# Substitutions in a minibinder against peptidyl-prolyl cis-trans isomerase

The target was a peptidyl-prolyl cis-trans isomerase.

Target sequence: MEKLKTPSGYVIYIGTSTLSIEDLVTGKGTEARNGDVVNVHYTGWLTDGRQFDSSYDRNEPFSFRLGTAQVISGWDAGVQGMRVGGVRKLTIPPELGYGHRGAGGVIPPEATLVFEIELLDVQ

Starting binder: RTLIEEFRRIAREMLDNRDFVERNARNWALRADFTAQLYKLEELYEAIKESPRYSEEEKRRYLAEMRRVYGILKRFFERVLRRLQ

Predicted starting complex, target first:
């Protein structure tokens, strides 16, 4: 965790800036940019290997507008620049995920998240 | 960015995304994200309440605004959750 003091004297705590991005498959199609509606399949795990969510399990791709806080900030930052047909692995620190509180009894506090995201379409 | 500016920014994004949240409410992750953002607004409320940077008059105005906006978002989300039952 990194501590940053602003010029006004506020102390802001920031986690590591290490959103890890790894393209498992580089797409050849349309590039996803801020403001685009994107359609994805995804699977999410905790770092111990436990899967907590998957659109594949519901057989239903998920759509959202990139860069508008409709999803956790690690996704908004990490999906940018993917191309249709690509598969990207994101390792998301808790500051860019669900933070110190976690989520709904499924994501523990201070969890690092691992996602594999397949970009299906950009609208 | 001040604490009140950060509250307003987050709240504006949440208000703007209400239709998206309602359409996708069956997705537990989106419900969890909205809940986490409500918690963030609560934290900002408490932070302003305890802040030495705001006058008592400013606190009264800002906290009243924050309660009104938070109430709108909370009631919206409660309606969404009731429809899932």
């Amino acid at each position: 965790m990194e501590k940053l003091k602003t010029p006004s004297g506020y102390v802001i705590y920031i986690g590591t800036s290490t959103l890890s991005i790894e393209d498992l498959v580089t797409g050849k199609g349309t590039e996803a940019r801020n403001g685009d509606v994107v359609n994805v399949h995804y699977t999410g795990w905790l770092t111990d290997g436990r899967q907590f969510d998957s659109s594949y399990d519901r057989n239903e791709p998920f759509s959202f507008r990139l860069g508008t806080a409709q999803v956790i900030s690690g996704w908004d930052a990490g999906v940018q620049g993917m191309r249709v047909g690509g598969v990207r692995k994101l390792t998301i620190p808790p500051e860019l995920g669900y933070g110190h509180r976690g989520a709904g009894g499924v994501i523990p506090p201070e969890a690092t998240l691992v996602f594999e995201i397949e970009l299906l379409d950009v609208q | 960015r001040t604490l009140i500016e950060e509250f307003r920014r987050i709240a504006r994004e949440m208000l703007d995304n209400r239709d998206f949240v309602e359409r996708n409410a069956r997705n537990w992750a989106l419900r969890a994200d909205f809940t986490a953002q409500l918690y963030k607004l609560e934290e900002l409320y408490e932070a302003i309440k305890e802040s030495p940077r705001y006058s008592e008059e400013e606190k009264r105005r800002y906290l009243a605004e924050m309660r009104r906006v938070y109430g709108i978002l909370k009631r919206f989300f409660e309606r969404v959750l009731r429809r899932l039952q």

All structures and binding outcomes here were computed predictions, and none was measured experimentally.

## Design 1: E43S

The substitution E43S, in the binder's second helix, reduced predicted binding. It replaced an acidic side chain with a small, neutral one. Neither this design nor the starting binder could be placed reliably on the target, so contacts offered no explanation. The starting binder remained the baseline.

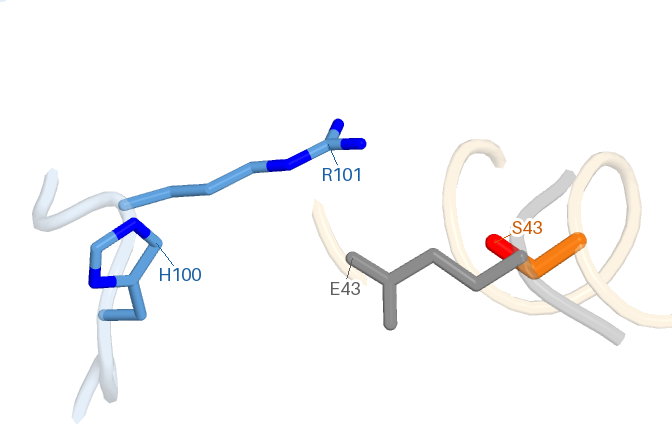
E43S near target H100 and R101, with the old side chain gray, the new one orange and target residues blue. Throughout, dashed lines are the polar contacts of just the one model drawn; some don't hold up in repeat predictions, and the text doesn't count them.

## Design 2: E43D

With E43D at the same position, predicted affinity rose. The binder now had a well-defined placement, in which D43 formed a salt bridge with R101 in a target loop. Glutamate carries the same charge, so aspartate's shorter reach probably positioned that charge better. This design became the baseline.

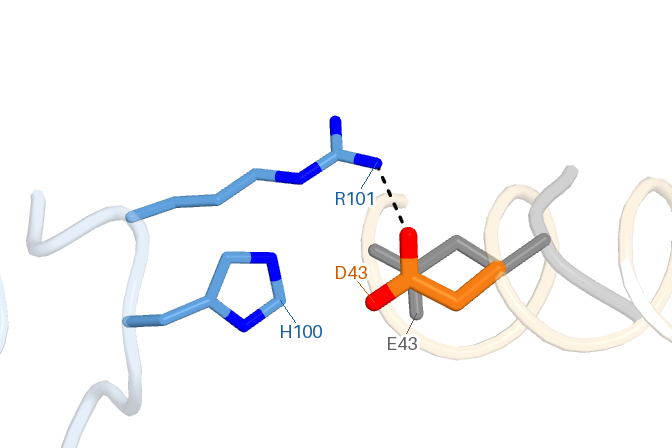
E43D beside target H100 and R101.

## Design 3: Y39W

Predicted binding was reduced by Y39W in helix 2. The tyrosine had rested against target R101, whereas the tryptophan design had no dependable placement. The larger ring may have fitted poorly beside that loop, and Y39 was kept.

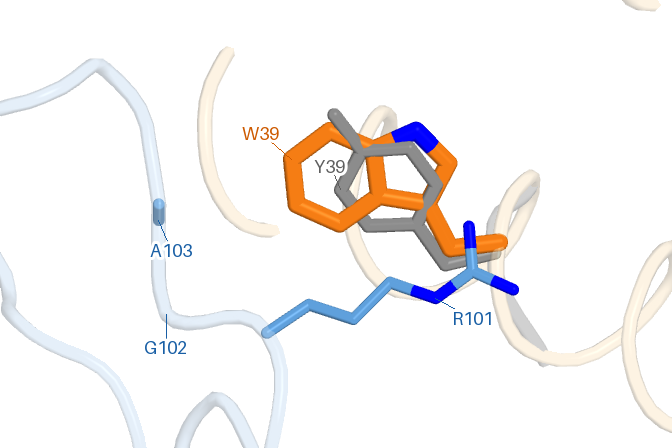
Y39W overlaid on the baseline's pose, with target R101, G102 and A103.

## Design 4: W28K

W28K, early in helix 2, made predicted affinity fall sharply. Tryptophan had lain against target F52, V106 and I107; with lysine, the binder's position became uncertain. A charged side chain was probably a poor partner for this hydrophobic patch. The baseline stood.

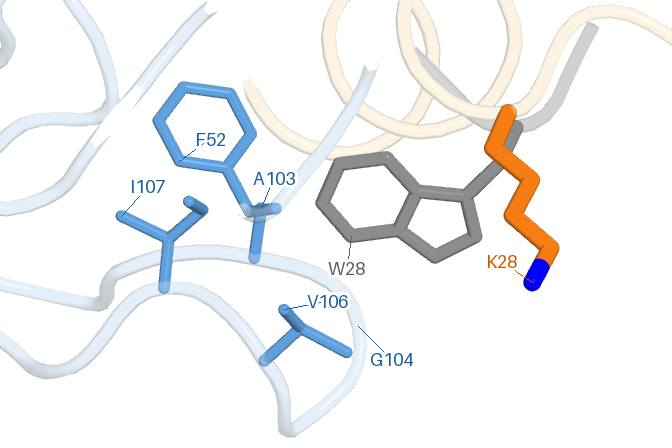
W28K overlaid on the baseline's pose, near target F52, V106 and I107.

## Design 5: N27F

N27F, in the loop before helix 2, greatly reduced predicted binding. Asparagine had only grazed target Y42, R58 and F62, yet the phenylalanine design gave no reliable complex. The ring may have crowded the interface or disturbed the binder's turn, so the position appeared sensitive despite its light contacts. N27 stayed.

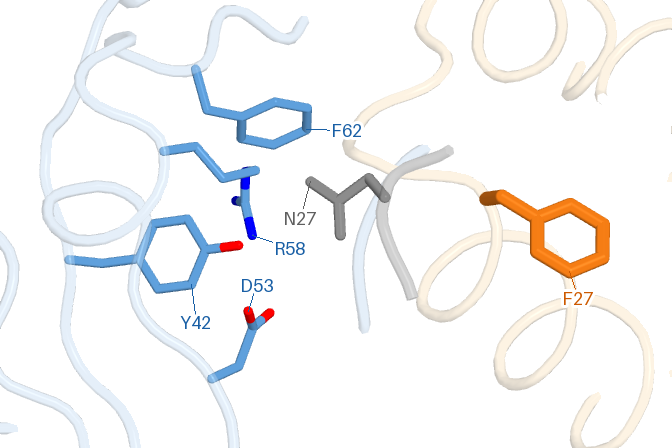
N27F superimposed on the baseline's pose, with target Y42, D53, R58 and F62.

## Design 6: P52K

Predicted affinity fell with P52K, in a binder loop. Neither residue touched the target consistently, although binder D33 lost its contact with target V71. Removing a rigid proline might have acted indirectly, but local contacts did not explain the result. The substitution was dropped.

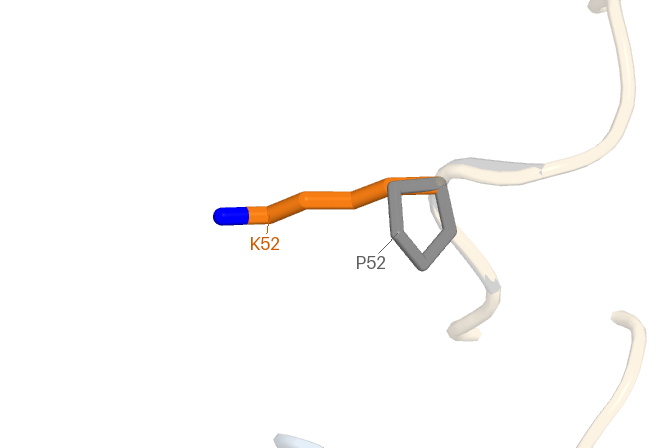
P52K with the earlier binder laid onto the new pose and no target residue close enough to draw.

## Design 7: N27E, L30N and Y39D

Combining N27E in the loop with L30N and Y39D in helix 2 strongly reduced predicted binding. In the baseline, N27 had brushed target Y42, R58 and F62, while L30 met target F62 and Y39 met target R101. The new design had no trustworthy placement. Lost nonpolar packing was a plausible cause, but no single substitution could be blamed, and none was kept.

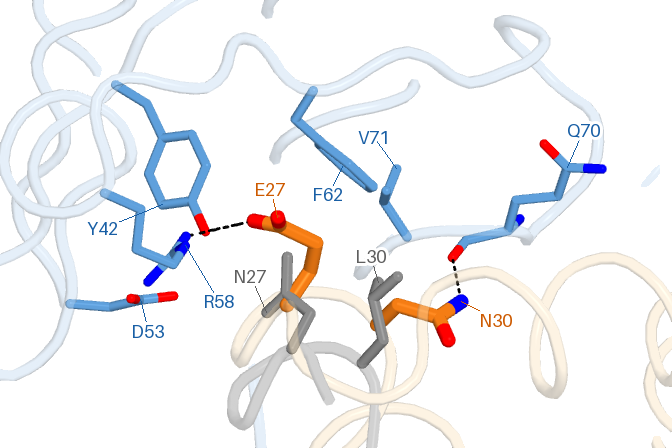
N27E and L30N near target Y42, R58, F62 and V71.

## Design 8: E13W

E13W, in helix 1, caused a large fall in predicted affinity. Glutamate had sat against target A69, and with tryptophan the complex was no longer well defined. That target loop may have offered too little room for a bulky, rigid ring. E13 was retained.

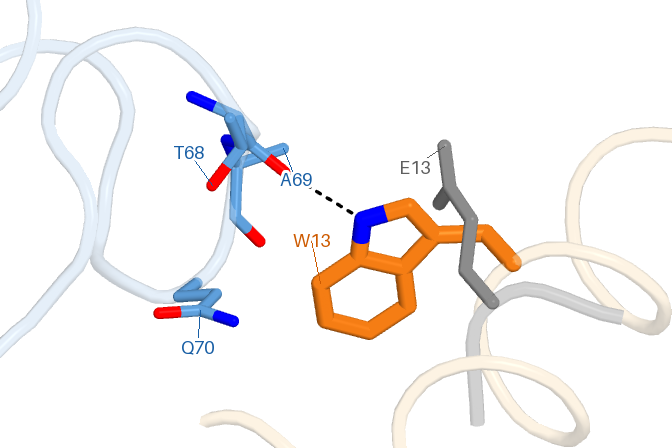
E13W beside target T68, A69 and Q70.

## Design 9: F20D

Predicted binding was greatly reduced by F20D, also in helix 1. Phenylalanine had nestled against target F62, F64 and Q70, whereas the aspartate design could not be positioned reliably. Exchanging a ring for a charge probably removed hydrophobic packing and made this surface costly to bury. The baseline kept F20.

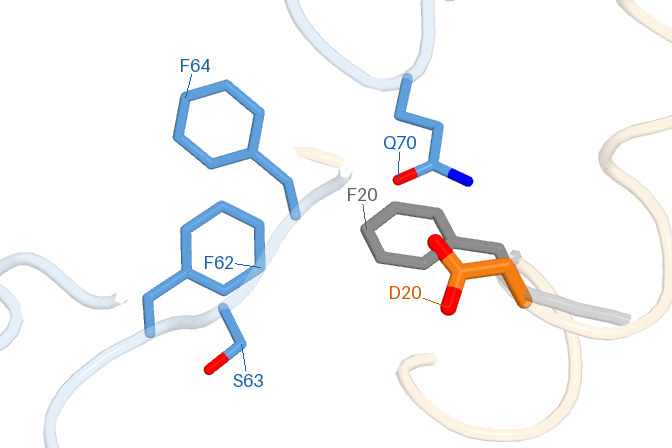
F20D overlaid on the baseline's pose, with target F62, F64 and Q70.

## Design 10: N24L

With N24L in helix 1, predicted affinity fell steeply. Asparagine had made no persistent target contact, yet leucine left the binder's placement unresolved. The contacts did not account for this, though an effect on the binder's own shape was possible. N24 stayed.

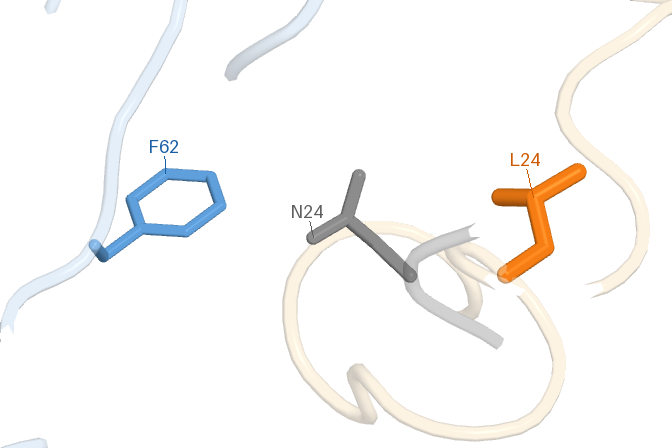
N24L superimposed on the baseline's pose, near target F62.

## Design 11: N17M

N17M, in helix 1, reduced predicted binding severely. Asparagine had hydrogen-bonded to target Q70 and to the backbone of target T68 and A69. Methionine lacks the amide that made those bonds, which may explain why no dependable complex emerged. The baseline was retained.

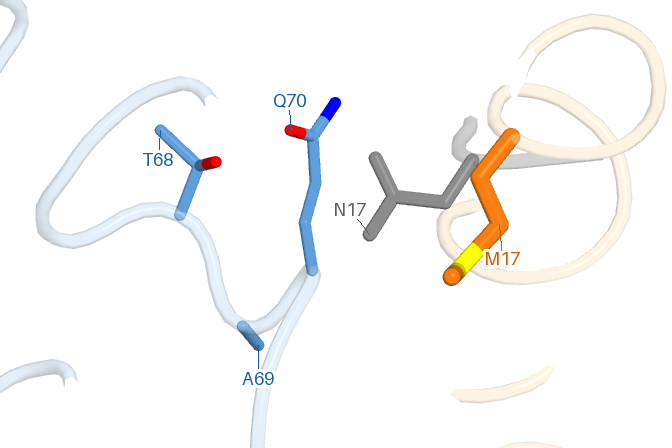
N17M beside target T68, A69 and Q70.

## Design 12: A29T

A29T, in helix 2, improved predicted binding. Alanine had scarcely reached target D53 and Y98, whereas threonine formed a hydrogen bond with D53, on a target strand. Binder N17 also gained packing against target Q70. The larger, hydroxyl-bearing side chain probably used space that alanine had left empty. This design became the baseline.

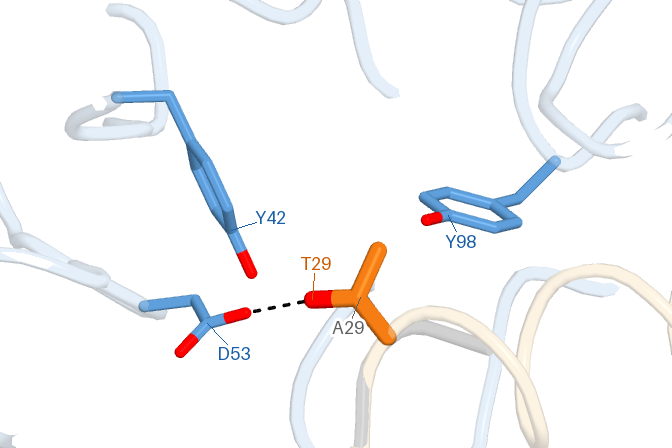
A29T among target Y42, D53 and Y98.

## Design 13: E42R

Predicted affinity fell with E42R in helix 2. A salt bridge to target R101 gave way to neighbouring positive charges, which probably repelled each other. Hydrogen bonds from binder N17 to target Q70 and from binder D33 to target Y98 also disappeared. New contacts from binder L44 to target Y10 and from binder E50 to the target S8 backbone evidently did not compensate. E42 was kept.

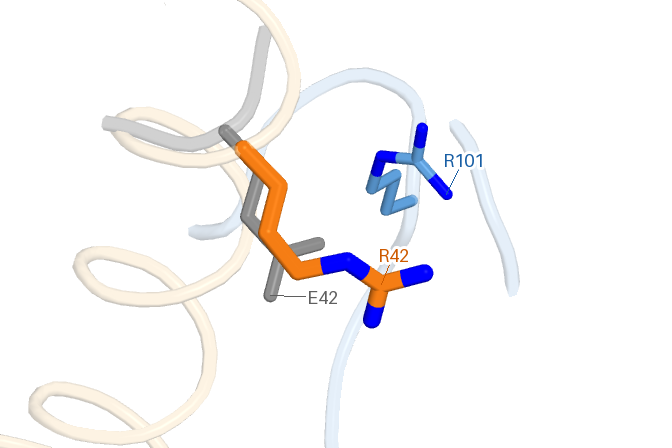
E42R beside target R101.

## Design 14: E46D

E46D, further along helix 2, left predicted binding essentially unchanged. Glutamate had no lasting target contact, and aspartate only skimmed target S8. Binder D43, L44 and A47 gained contacts with target Y10, but this extra packing brought no clear predicted benefit. The baseline kept E46.

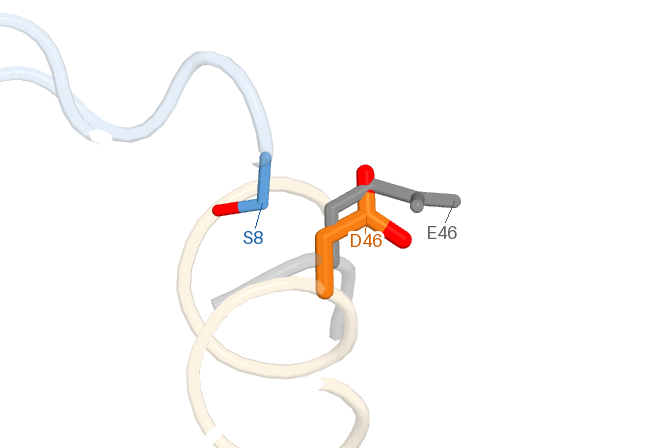
E46D near target S8.

## Design 15: D33L

With D33L in helix 2, predicted affinity rose. Aspartate had touched target I72 and hydrogen-bonded to its backbone and to target Y98. Leucine gave up those bonds and lay against target V71 and I72, while binder T29 gained packing with target D53 and a backbone hydrogen bond to target Y98. Burying a charge beside nonpolar residues had probably cost more than its bonds repaid. D33L entered the baseline.

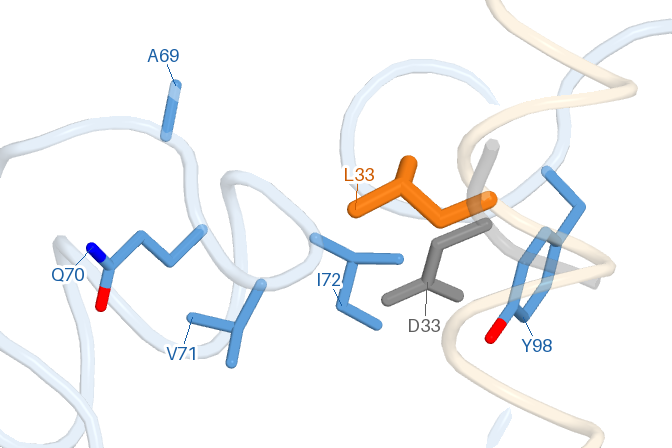
D33L with target V71, I72 and Y98.

## Design 16: W28L

Predicted binding was improved by W28L in helix 2. Leucine kept tryptophan's contacts with target F52 and V106, lost target I107 and now met target D53. The backbones of binder L28 and T29 gained hydrogen bonds to D53, although T29 no longer packed against it. Binder N24 reached target F62 and T29 reached target Y42, while binder N17 lost its bond to the target T68 backbone.

Taken with W28K, this suggested that the position needed hydrophobic character, and that a smaller nonpolar side chain let the backbone settle closer. W28L was carried forward.

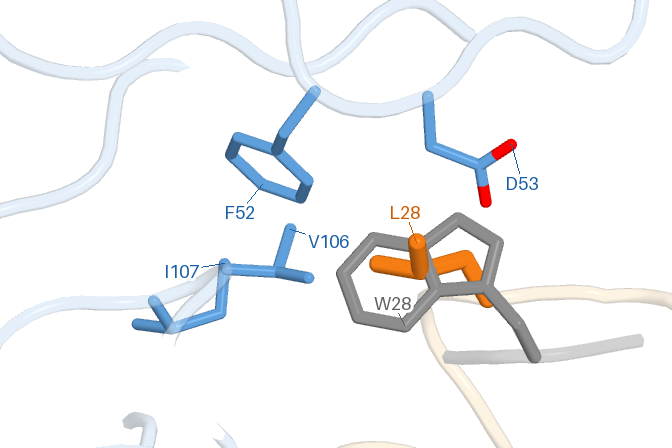
W28L with target F52, D53, V106 and I107.

## Design 17: T29M, L33H and T35E

Together, T29M, L33H and T35E in helix 2 improved predicted binding. Methionine lost threonine's side-chain hydrogen bond to target D53 but kept the backbone bonds to target D53 and Y98. It also added target F62 to an aromatic pocket of contacts with Y42, W75 and F115, a setting suited to a flexible, nonpolar side chain. Histidine preserved leucine's contacts with target V71 and I72 and added hydrogen bonds to the target backbone at A69 and V71. At position 35, glutamate still touched target A103 and also bonded to the target G104 backbone.

Elsewhere, binder N17 regained its bond to target T68, and binder L28 and A32 reached target G104 and A103, respectively. Binder L28 lost its backbone bond to target D53, binder Y39 its contact with target G102, and binder D43 a hydrogen bond to target H100. Fuller packing and new hydrogen bonds may both have helped, but the substitutions' contributions could not be separated. All three were kept.

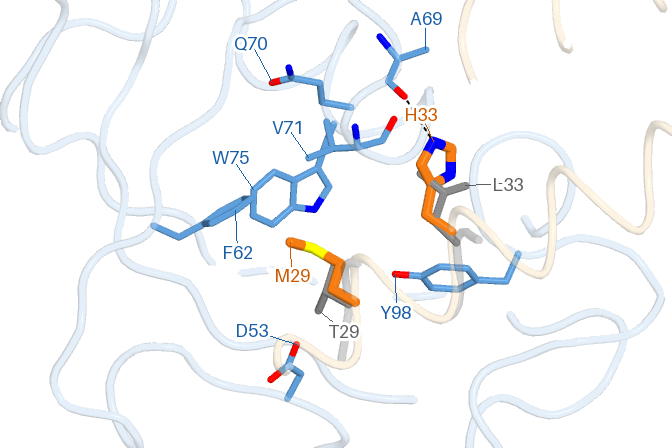
T29M and L33H among target D53, F62, A69, V71, W75 and Y98.

## The final design

Design 17 was the best of the series, with predicted binding greatly improved over the start. It carried W28L, A29M, D33H, T35E and E43D.

Final binder: RTLIEEFRRIAREMLDNRDFVERNARNLMLRAHFEAQLYKLEDLYEAIKESPRYSEEEKRRYLAEMRRVYGILKRFFERVLRRLQ

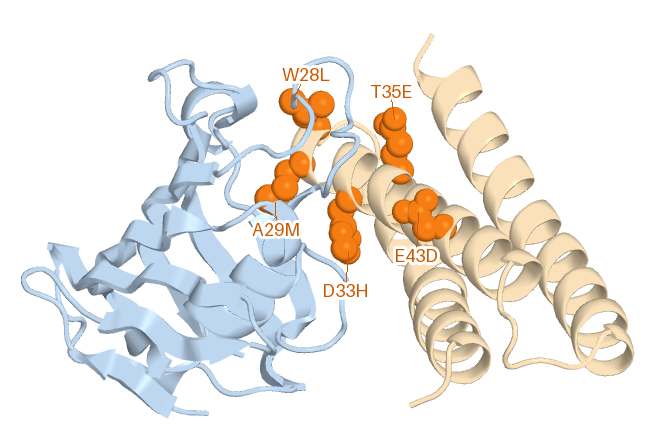
The whole final complex, with the target pale blue, the binder pale orange and side chains that differ from the start as orange spheres.

## What the target wanted from a binder

The predictions favored a hydrophobic centre: binder F20 against target F62 and F64, and leucine at binder position 28 against target F52 and V106. In the best design, binder L30 also covered target F62, and M29 occupied the target's aromatic pocket. Beside target V71 and I72, binder position 33 did better with leucine than with aspartate. H33, like M29 and E35, was supported only in combination.

Around that centre, the predictions favored well-matched polar groups: the amide of binder N17 at the target's T68–Q70 loop, and acidic E42 and D43 with aromatic Y39 around target R101.

They disfavored a charge at binder position 20 or 28, a positive side chain at 42, methionine at 17, and added aromatic bulk at 13, 27 or 39. They also favored keeping binder N24 and P52, although neither contacted the target steadily in the final complex.